# Mutational analysis of a minibinder against arylesterase

The starting design was a 63-residue minibinder that sat against arylesterase through two strands, several loops and a helix.

Target sequence: MKKIILFGDSIFNGFRNGQDTDLATNLFQKGLKDYAQVKNISKSGATTVEALDYLHLIPQKRDLVVVEYGNNDAATGWGIRPERYEQNLNEILTKIGKAIVVGLCYPDPTNSEINQFYGDKRLDLFNDIAKRVAAKHSAQFVDILPAFRKLTDISTYYQKDGQHLTDKGNEFLVNQILPAIKKELD

Starting binder sequence: MLPGLTRGIVYVELPDGRRLVRFRVERDPDATDPEYEYVISIDDDFTAREMAAAHAQILALLS

A model of the two together, with the target as the first chain:
């Protein structure tokens, strides 16, 4: 049975009511029932700086790592320089081997509070970095930024904070990623 | 002022009360923008508002 490692931040951790949940993990596992077993080692609040510290948590016996970092890196107020994000993501992909890279999530554009931290230009910049780095390492890139941006009722995919996903948002996220995982396992 | 602090534990004031926060800080020697001078890692699950508040309060300790 194939072993899939989820390696990301709170977007992968089904964060709600101040704590992580197994929601996203369970949705991935449901979609991969006959193909793989899913293990989630994601850390809420993490940038690629923390991700480098967490590489040791990735099991040596694994078939694929799904990498999801960037929203915290891109955040105004607590993020990191774009050049450092690129350096860190290159190092992560070099060290982990076979991977899928998930792009940045698009926070609720109708929420004026969250928009203070996530401007369109910064999101596009960091997302382009992730796409280029994924291509450099021959990793599939799952481009969720435009997928979320195109939603006509996007506020229903987010919690009141405009940042963390509802059940509907988690389902949409997982459905964007599952085809890439299934392709990689073929 | 706590120059040279690389790790710490501090109470952060949030709207719903204060919270004990474990953090790590490093200086980014290549930063030209003061916003990026310090990279602060917080070992907690925060909303964006909480993260920004925690980050700002920790930065105040570094000055």
């Amino acid at each position: 049975m194939k072993k899939i490692i989820l390696f990301g931040d709170s977007i992968f951790n089904g964060f709600r009511n101040g704590q992580d949940t197994d929601l996203a993990t369970n949705l991935f596992q449901k979609g991969l029932k006959d193909y793989a077993q899913v293990k989630n080692i994601s850390k809420s609040g993490a940038t690629t700086v923390e991700a480098l510290d967490y590489l040791h948590l990735i099991p040596q016996k694994r078939d694929l790592v799904v990498v999801e970092y960037g929203n915290n890196d891109a955040a105004t107020g607590w993020g990191i320089r774009p050049e450092r994000y690129e350096q860190n993501l290159n190092e992560i992909l070099t060290k982990i081997g076979k991977a899928i890279v998930v792009g940045l999530c698009y926070p609720d554009p109708t929420n004026s509070e969250i928009n203070q931290f996530y401007g369109d230009k910064r999101l596009d910049l960091f997302n382009d970095i992730a796409k280029r780095v994924a291509a450099k390492h021959s990793a599939q890139f799952v481009d969720i930024l435009p997928a979320f941006r195109k939603l006509t009722d996007i506020s229903t995919y987010y919690q009141k904070d405009g940042q963390h996903l509802t059940d509907k948002g988690n389902e949409f996220l997982v459905n964007q990623i599952l085809p890439a995982i299934k392709k990689e396992l073929d | 002022m706590l120059p040279g602090l690389t790790r710490g534990i501090v109470y952060v004031e949030l709207p719903d009360g204060r919270r004990l926060v474990r953090f790590r800080v490093e200086r980014d020697p290549d930063a030209t923008d003061p916003e990026y001078e310090y990279v602060i890692s917080i070992d907690d699950d925060f909303t964006a508002r909480e993260m920004a508040a925690a980050h700002a309060q920790i930065l105040a300790l570094l000055s």

The binder's helix covered target Trp78 and Phe117, while its Tyr36 and Val39 rested on target Ile80. Binder Arg24, Glu26 and Asp28 formed salt bridges with target Asp53, Arg84 and Arg81, respectively. All structures, and every gain, loss or preservation of binding, were computed rather than measured. Mutations were made in the binder, each time on the best sequence so far, termed the working design.

## Design 1

In p.Ile40Val + p.Arg49Ile, the original isoleucine grazed target Glu50 and the arginine paired with target Glu113. Predicted binding showed essentially no gain or loss, so the starting design stayed. Ile49 lay against target Phe117, perhaps offsetting the lost salt bridge with hydrophobic contact.

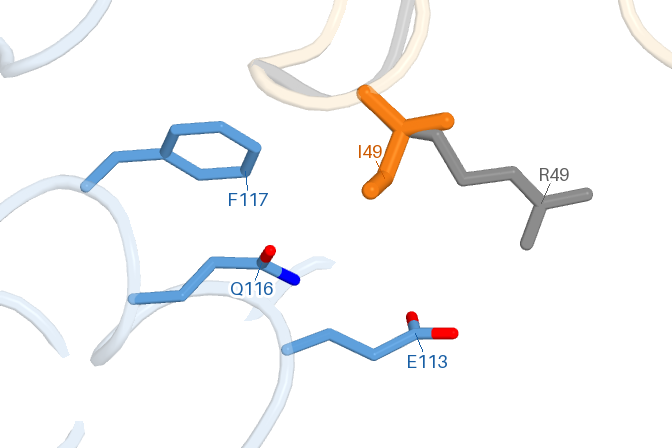
The p.Arg49Ile site, with the old side chain gray, the new one orange, and target Glu113, Gln116 and Phe117 blue. Throughout, dashed lines are the polar contacts of just the one model drawn; the text goes by what most predictions agree on, which may be fewer bonds.

## Design 2

Before p.Arg24Lys + p.Phe46Gln + p.His55Arg, Arg24 paired with target Asp53, Phe46 brushed target Phe15 and His164, and His55 touched target Trp78 and hydrogen-bonded to the target's Gly77 backbone. Once mutated, the binder was predicted to bind far more loosely and was discarded. No reliable pose emerged to explain why.

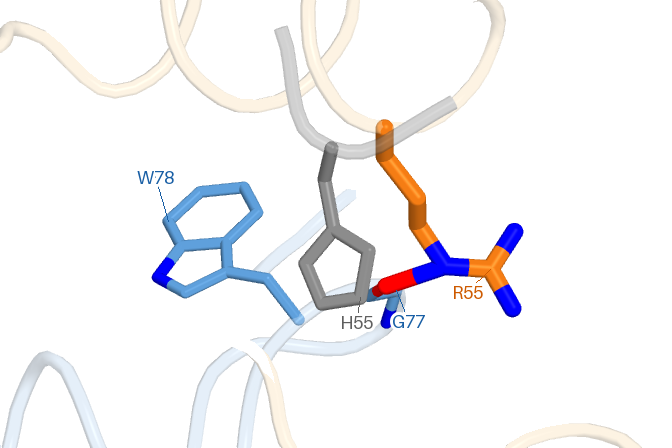
The p.His55Arg site beside target Gly77 and Trp78.

## Design 3

The mutations p.Asp30Glu + p.Met51Arg replaced a loop aspartate skimming target Arg81 and a helical methionine on target Trp78. When they were modeled, the complex was stabilized, and this became the working design. Glu30 remained peripheral, whereas Arg51 contacted target Gly45 as well as Trp78. Arginine's longer reach may have helped, although its effect was not isolated.

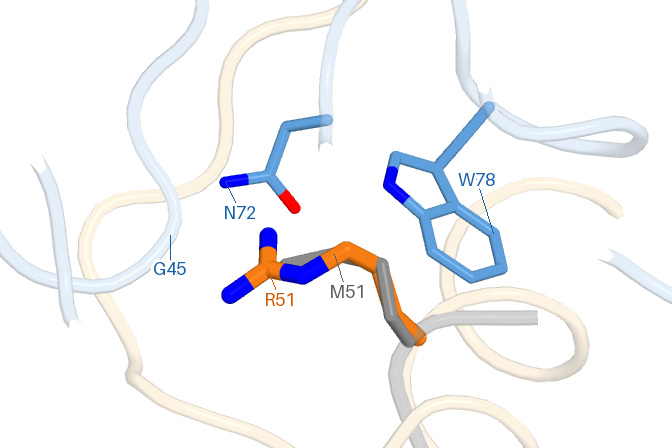
The p.Met51Arg site with target Gly45, Asn72 and Trp78.

## Design 4

The combination p.Tyr36His + p.Ser41Tyr + p.Arg51Met reverted position 51 and replaced Tyr36 and Ser41, hydrogen-bond partners of target Arg122 and Glu50, respectively. The predicted complex held far less tightly than the working design's, and the variant was dropped. Both hydrogen bonds vanished, as did one between binder Ala48 and target Gln163. These losses probably outweighed new contacts, including Tyr41 against target Val49.

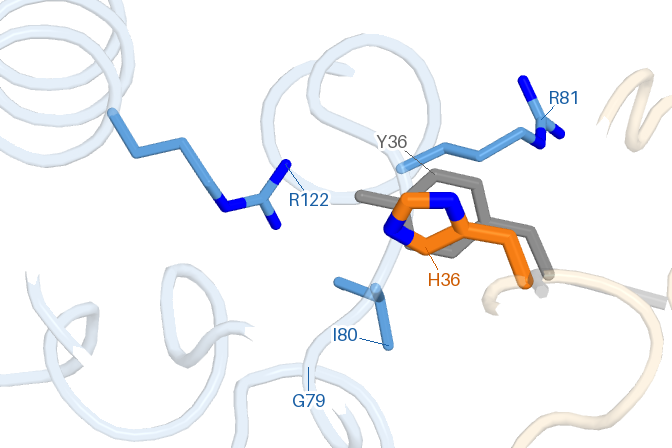
The p.Tyr36His site with target Ile80, Arg81 and Arg122.

## Design 5

In p.Asp28Gln + p.Ser41Asn + p.Asp45Ala, the replaced residues had respectively bridged target Arg81 and Arg84, hydrogen-bonded to target Glu50, and rested on target Phe15 and Ser44. Computed binding was far weaker than the working design's, so the variant was rejected. Its placement was uncertain, but lost charge pairing plausibly contributed.

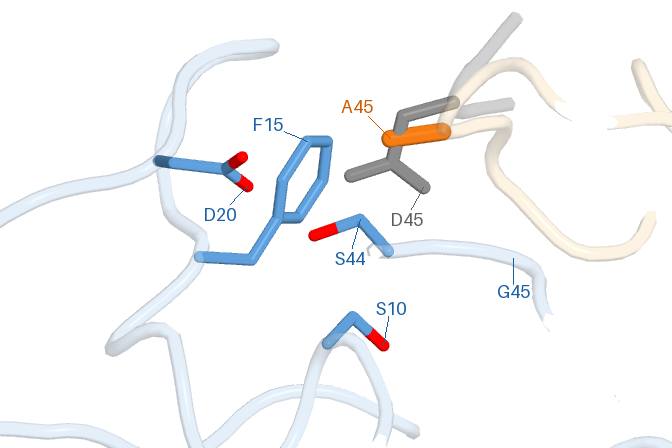
The p.Asp45Ala site near target Phe15, Asp20 and Ser44.

## Design 6

The mutations p.Arg24His + p.Arg51Ser + p.His55Met replaced the partner of target Asp53 and two helical residues on target Trp78. The variant was dropped, with far worse predicted binding. It had no dependable pose, though histidine and serine may have been too short to replace the arginines.

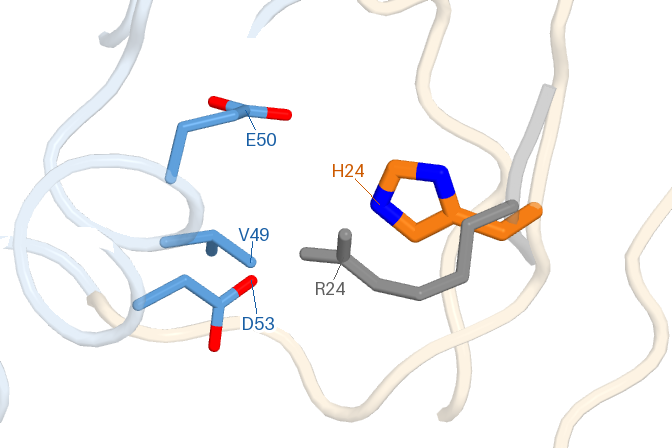
The p.Arg24His site, overlaid on the earlier pose, with target Val49, Glu50 and Asp53.

## Design 7

Before p.Ser41His + p.Asp45Phe + p.Phe46Asn, Ser41 engaged target Glu50, Asp45 lay near the like-charged target Asp20, and Phe46 grazed target His164. With these mutations, the binder was expected to bind more loosely and was set aside. Asn46 lost steady contact, yet His41 kept the hydrogen bond and Phe45 spread across target Ser10, Phe15, Ser44, Gly45 and His164. The contacts did not explain the decline.

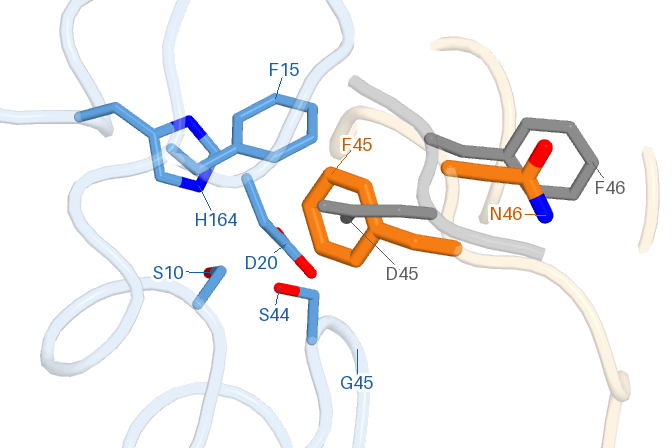
The p.Asp45Phe + p.Phe46Asn sites with target Phe15, Ser44 and His164.

## Design 8

The pair p.Glu26Lys + p.Glu35Ala altered the strand residue bridging target Arg84 and a loop residue brushing target Thr76 and Gly77. The modeled complex was greatly destabilized, and neither mutation was kept. The pose was unresolved, but lysine may have repelled the target arginine.

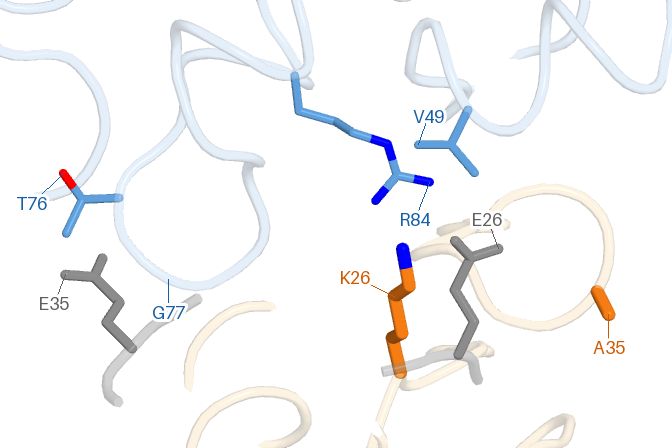
The p.Glu26Lys + p.Glu35Ala sites, overlaid on the earlier pose, with target Thr76, Gly77 and Arg84.

## Design 9

Of the residues replaced in p.Ile42Val + p.Phe46Tyr + p.Arg51Tyr, only Arg51 had made substantial contact, with target Gly45 and Trp78. The predicted complex was much weaker, leaving the working design unchanged. Without a trustworthy pose, a poor fit of the rigid ring at position 51 remained conjecture.

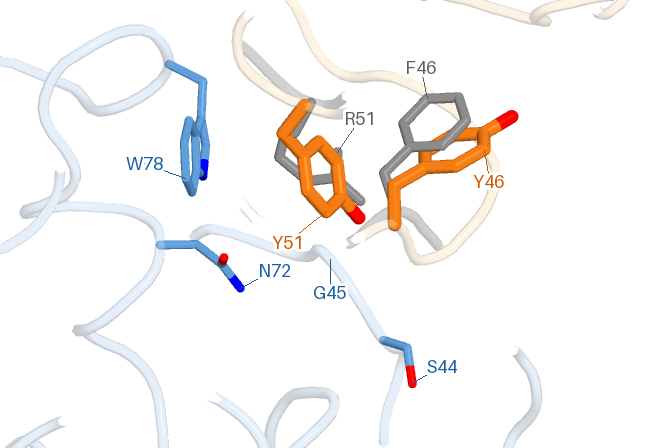
The p.Phe46Tyr + p.Arg51Tyr sites with target Ser44, Gly45 and Trp78.

## Design 10

The mutations p.Glu26Asn + p.Glu30Asp neutralized a partner of target Arg84 and shortened a side chain grazing target Arg81. Binding was computed to be far less strong, and the variant was discarded. No pose was secure, though the missing negative charge was a possible cause.

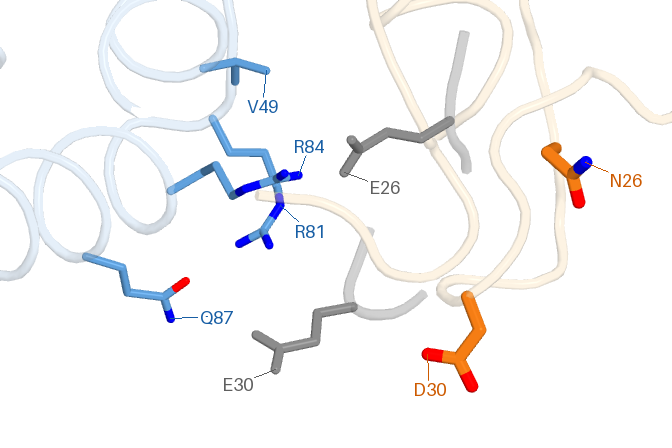
The p.Glu26Asn + p.Glu30Asp sites, overlaid on the earlier pose, with target Arg81 and Arg84.

## Design 11

In p.Arg24Val + p.Glu26Tyr + p.Tyr36Leu, the original residues had made polar contacts with target Asp53, Arg84 and Arg122, respectively. The variant was rejected, being predicted to bind far worse. It could not be placed reliably, perhaps because the uncharged replacements could not sustain the salt bridges.

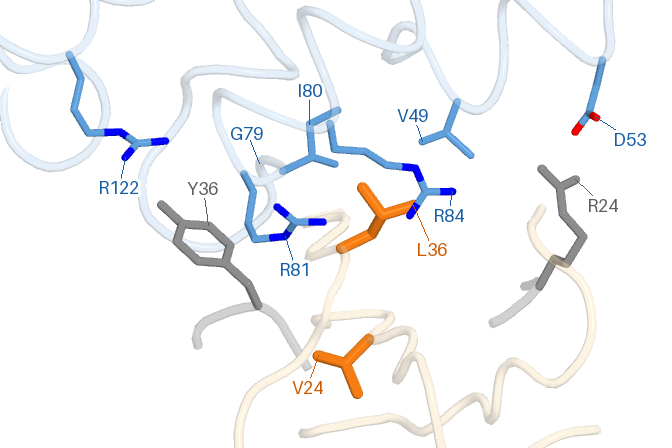
The p.Arg24Val + p.Tyr36Leu sites, overlaid on the earlier pose, with target Asp53, Ile80 and Arg122.

## Design 12

The pair p.Ile42Glu + p.Arg51Tyr changed a strand residue without steady target contact and the arginine on target Trp78. Carrying both, the binder was predicted to hold far more loosely and was dropped. Its pose was uncertain. Tyrosine again came under suspicion, but Glu42 might also have disturbed the binder's fold.

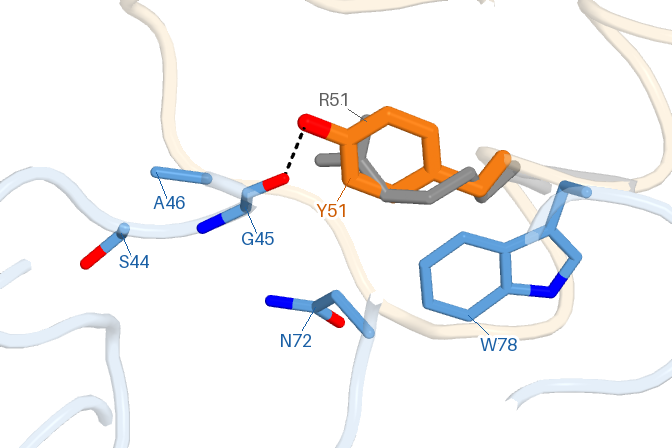
The p.Arg51Tyr site with target Gly45, Asn72 and Trp78.

## Design 13

The mutations p.Ala31Lys + p.Ala52Leu enlarged a loop alanine skimming target Arg81 and a helical alanine against target Trp78 and Phe117. In modeling, the complex was severely destabilized, so the working design stayed. No convincing pose resulted; charge repulsion by lysine and crowding by leucine were both plausible.

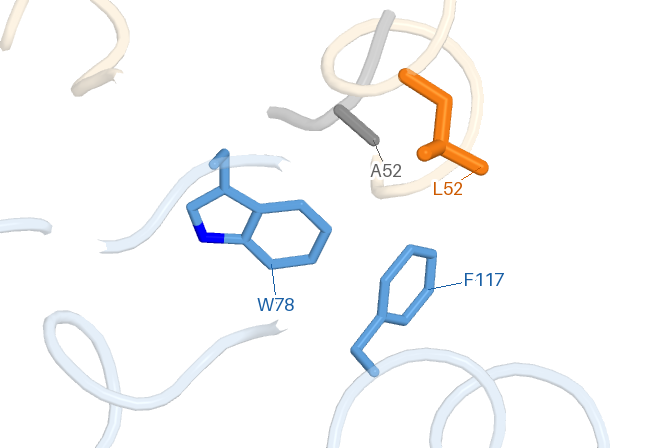
The p.Ala52Leu site with target Trp78 and Phe117.

## Design 14

Before p.Glu30Ser + p.Tyr36Leu + p.Ser41Val, Glu30 brushed target Arg81, while Tyr36 and Ser41 hydrogen-bonded to target Arg122 and Glu50. The predicted complex was far less tight, and the variant was discarded. Its geometry was unresolved, but neither the leucine nor the valine side chain could have supplied those bonds.

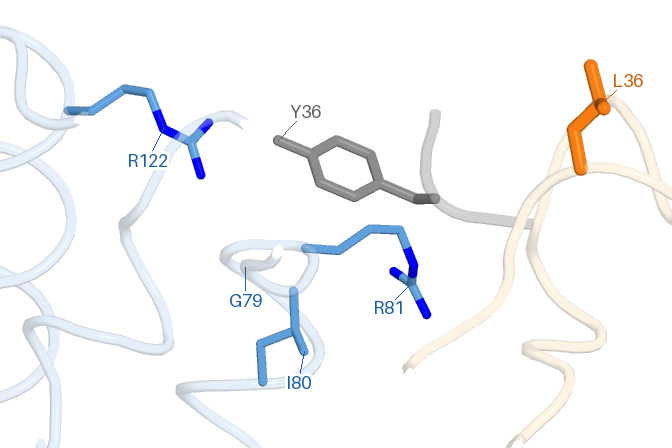
The p.Tyr36Leu site, overlaid on the earlier pose, with target Ile80, Arg81 and Arg122.

## Design 15

The pair p.Glu35Tyr + p.Ala48Tyr replaced a glutamate grazing target Thr76 and Gly77 and an alanine nestled against target Trp78 and Phe117. Computed binding fell far below the working design's, and neither was retained. The pose was unreliable, although tyrosine may have been too bulky for the alanine's space.

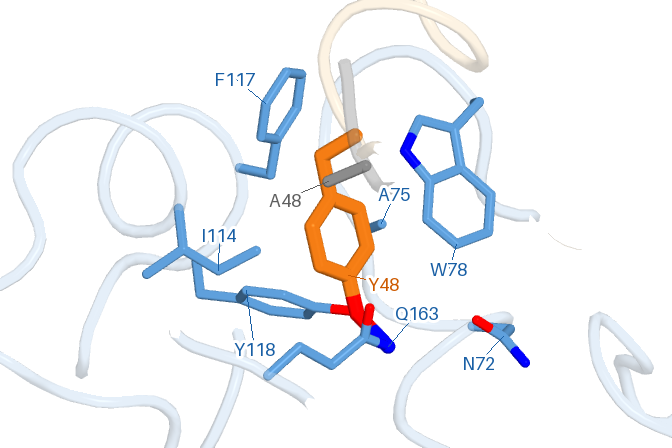
The p.Ala48Tyr site with target Trp78, Phe117 and Gln163.

## Design 16

In p.Glu35Lys + p.Arg51Lys, lysines replaced the glutamate near target Gly77 and the arginine on target Gly45 and Trp78. The variant was dropped for worse predicted binding. Lys35 made no steady contact, while Lys51 stayed on target Trp78 and hydrogen-bonded to the target's Gly45 backbone. Either the charge reversal or the loss of arginine's flat guanidinium group could have been responsible.

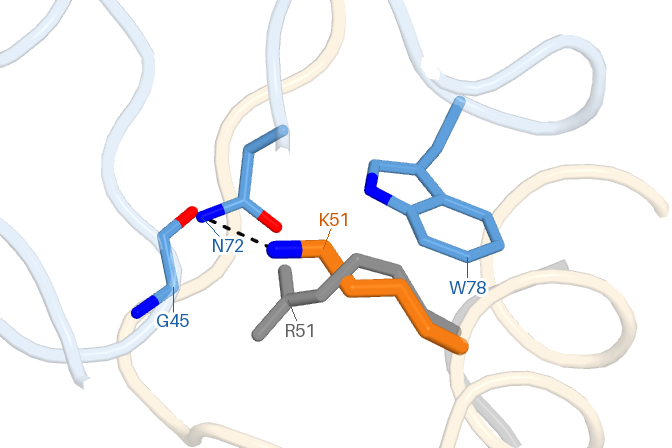
The p.Arg51Lys site with target Gly45, Asn72 and Trp78.

## Design 17

Before p.Tyr38His + p.Asp45Gly + p.Arg49Thr, Tyr38 lacked steady target contact, Asp45 lay on target Phe15 and Ser44 near target Asp20, and Arg49 paired with target Glu113. Once mutated, the binder was predicted to bind more tightly and became the working design. His38 stayed disengaged, binder Gly45 made only light contact, and Thr49 hydrogen-bonded to target Glu113. Binder Tyr36 and Thr47 gained contacts with target Gly79 and Asp161, respectively. Relief of charge repulsion may have helped, although removing Asp45 had not sufficed in designs 5 and 7.

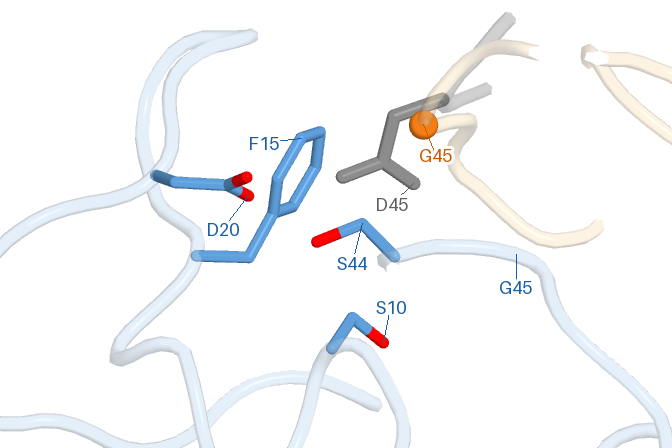
The p.Asp45Gly site with target Phe15, Asp20 and Ser44.

## Design 18

The mutations p.Gly4Glu + p.Glu30Asp changed a loop glycine without steady target contact and the glutamate brushing target Arg81. When they were modeled, the complex was stabilized, and both were carried forward. Glu4 made no lasting contact, but Asp30 bridged target Arg81 and Arg84. Target Arg84 also met binder Leu2 and lost its bridge to binder Glu26. This rearranged pairing may have supplied the gain, though Asp30 had accompanied a large loss in design 10.

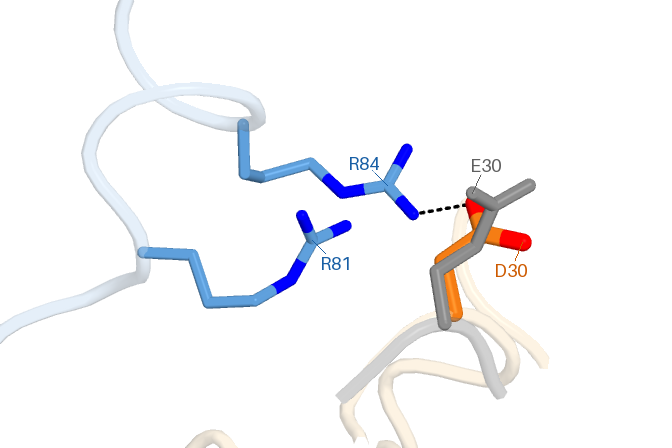
The p.Glu30Asp site with target Arg81 and Arg84.

## The resulting binder and the target's preferences

Design 18 was the best overall, with a confidently modeled interface and far better predicted binding than the start. It carried p.Gly4Glu + p.Tyr38His + p.Asp45Gly + p.Arg49Thr + p.Met51Arg, position 30 having returned to aspartate.

Final binder sequence: MLPELTRGIVYVELPDGRRLVRFRVERDPDATDPEYEHVISIDDGFTATERAAAHAQILALLS

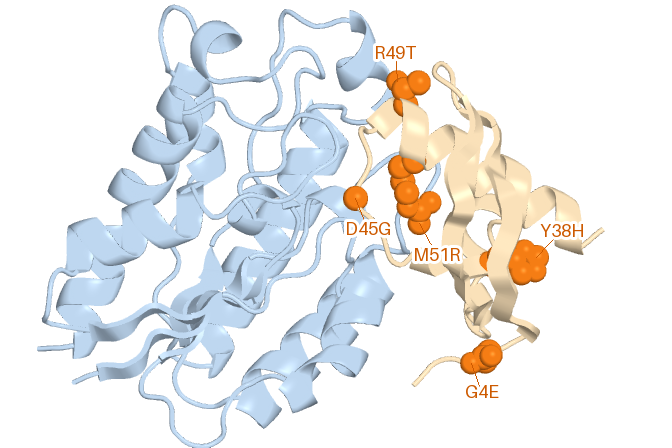
The final complex, with the target pale blue, the binder pale orange, and side chains differing from the start as orange spheres.

The predictions favored a binder helix fitted closely around target Trp78, with small alanines at 48 and 52, arginine at 51 and histidine at 55. They also favored complementary charges, with binder Asp28 and Asp30 facing target Arg81 and Arg84, and binder Arg24 facing target Asp53. Hydroxyl-bearing Tyr36, Ser41 and Thr49 supplied the binder's hydrogen bonds to target Arg122, Glu50 and Glu113. Binder Val39 provided hydrophobic contact, and glycine suited binder position 45.

The predictions disfavored designs that enlarged the two helical alanines, placed tyrosine at 51, or replaced binder Arg24, Glu26, Asp28, Tyr36, Ser41 or His55. Because mutations always came in groups, these preferences were inferred from combinations rather than established for single residues.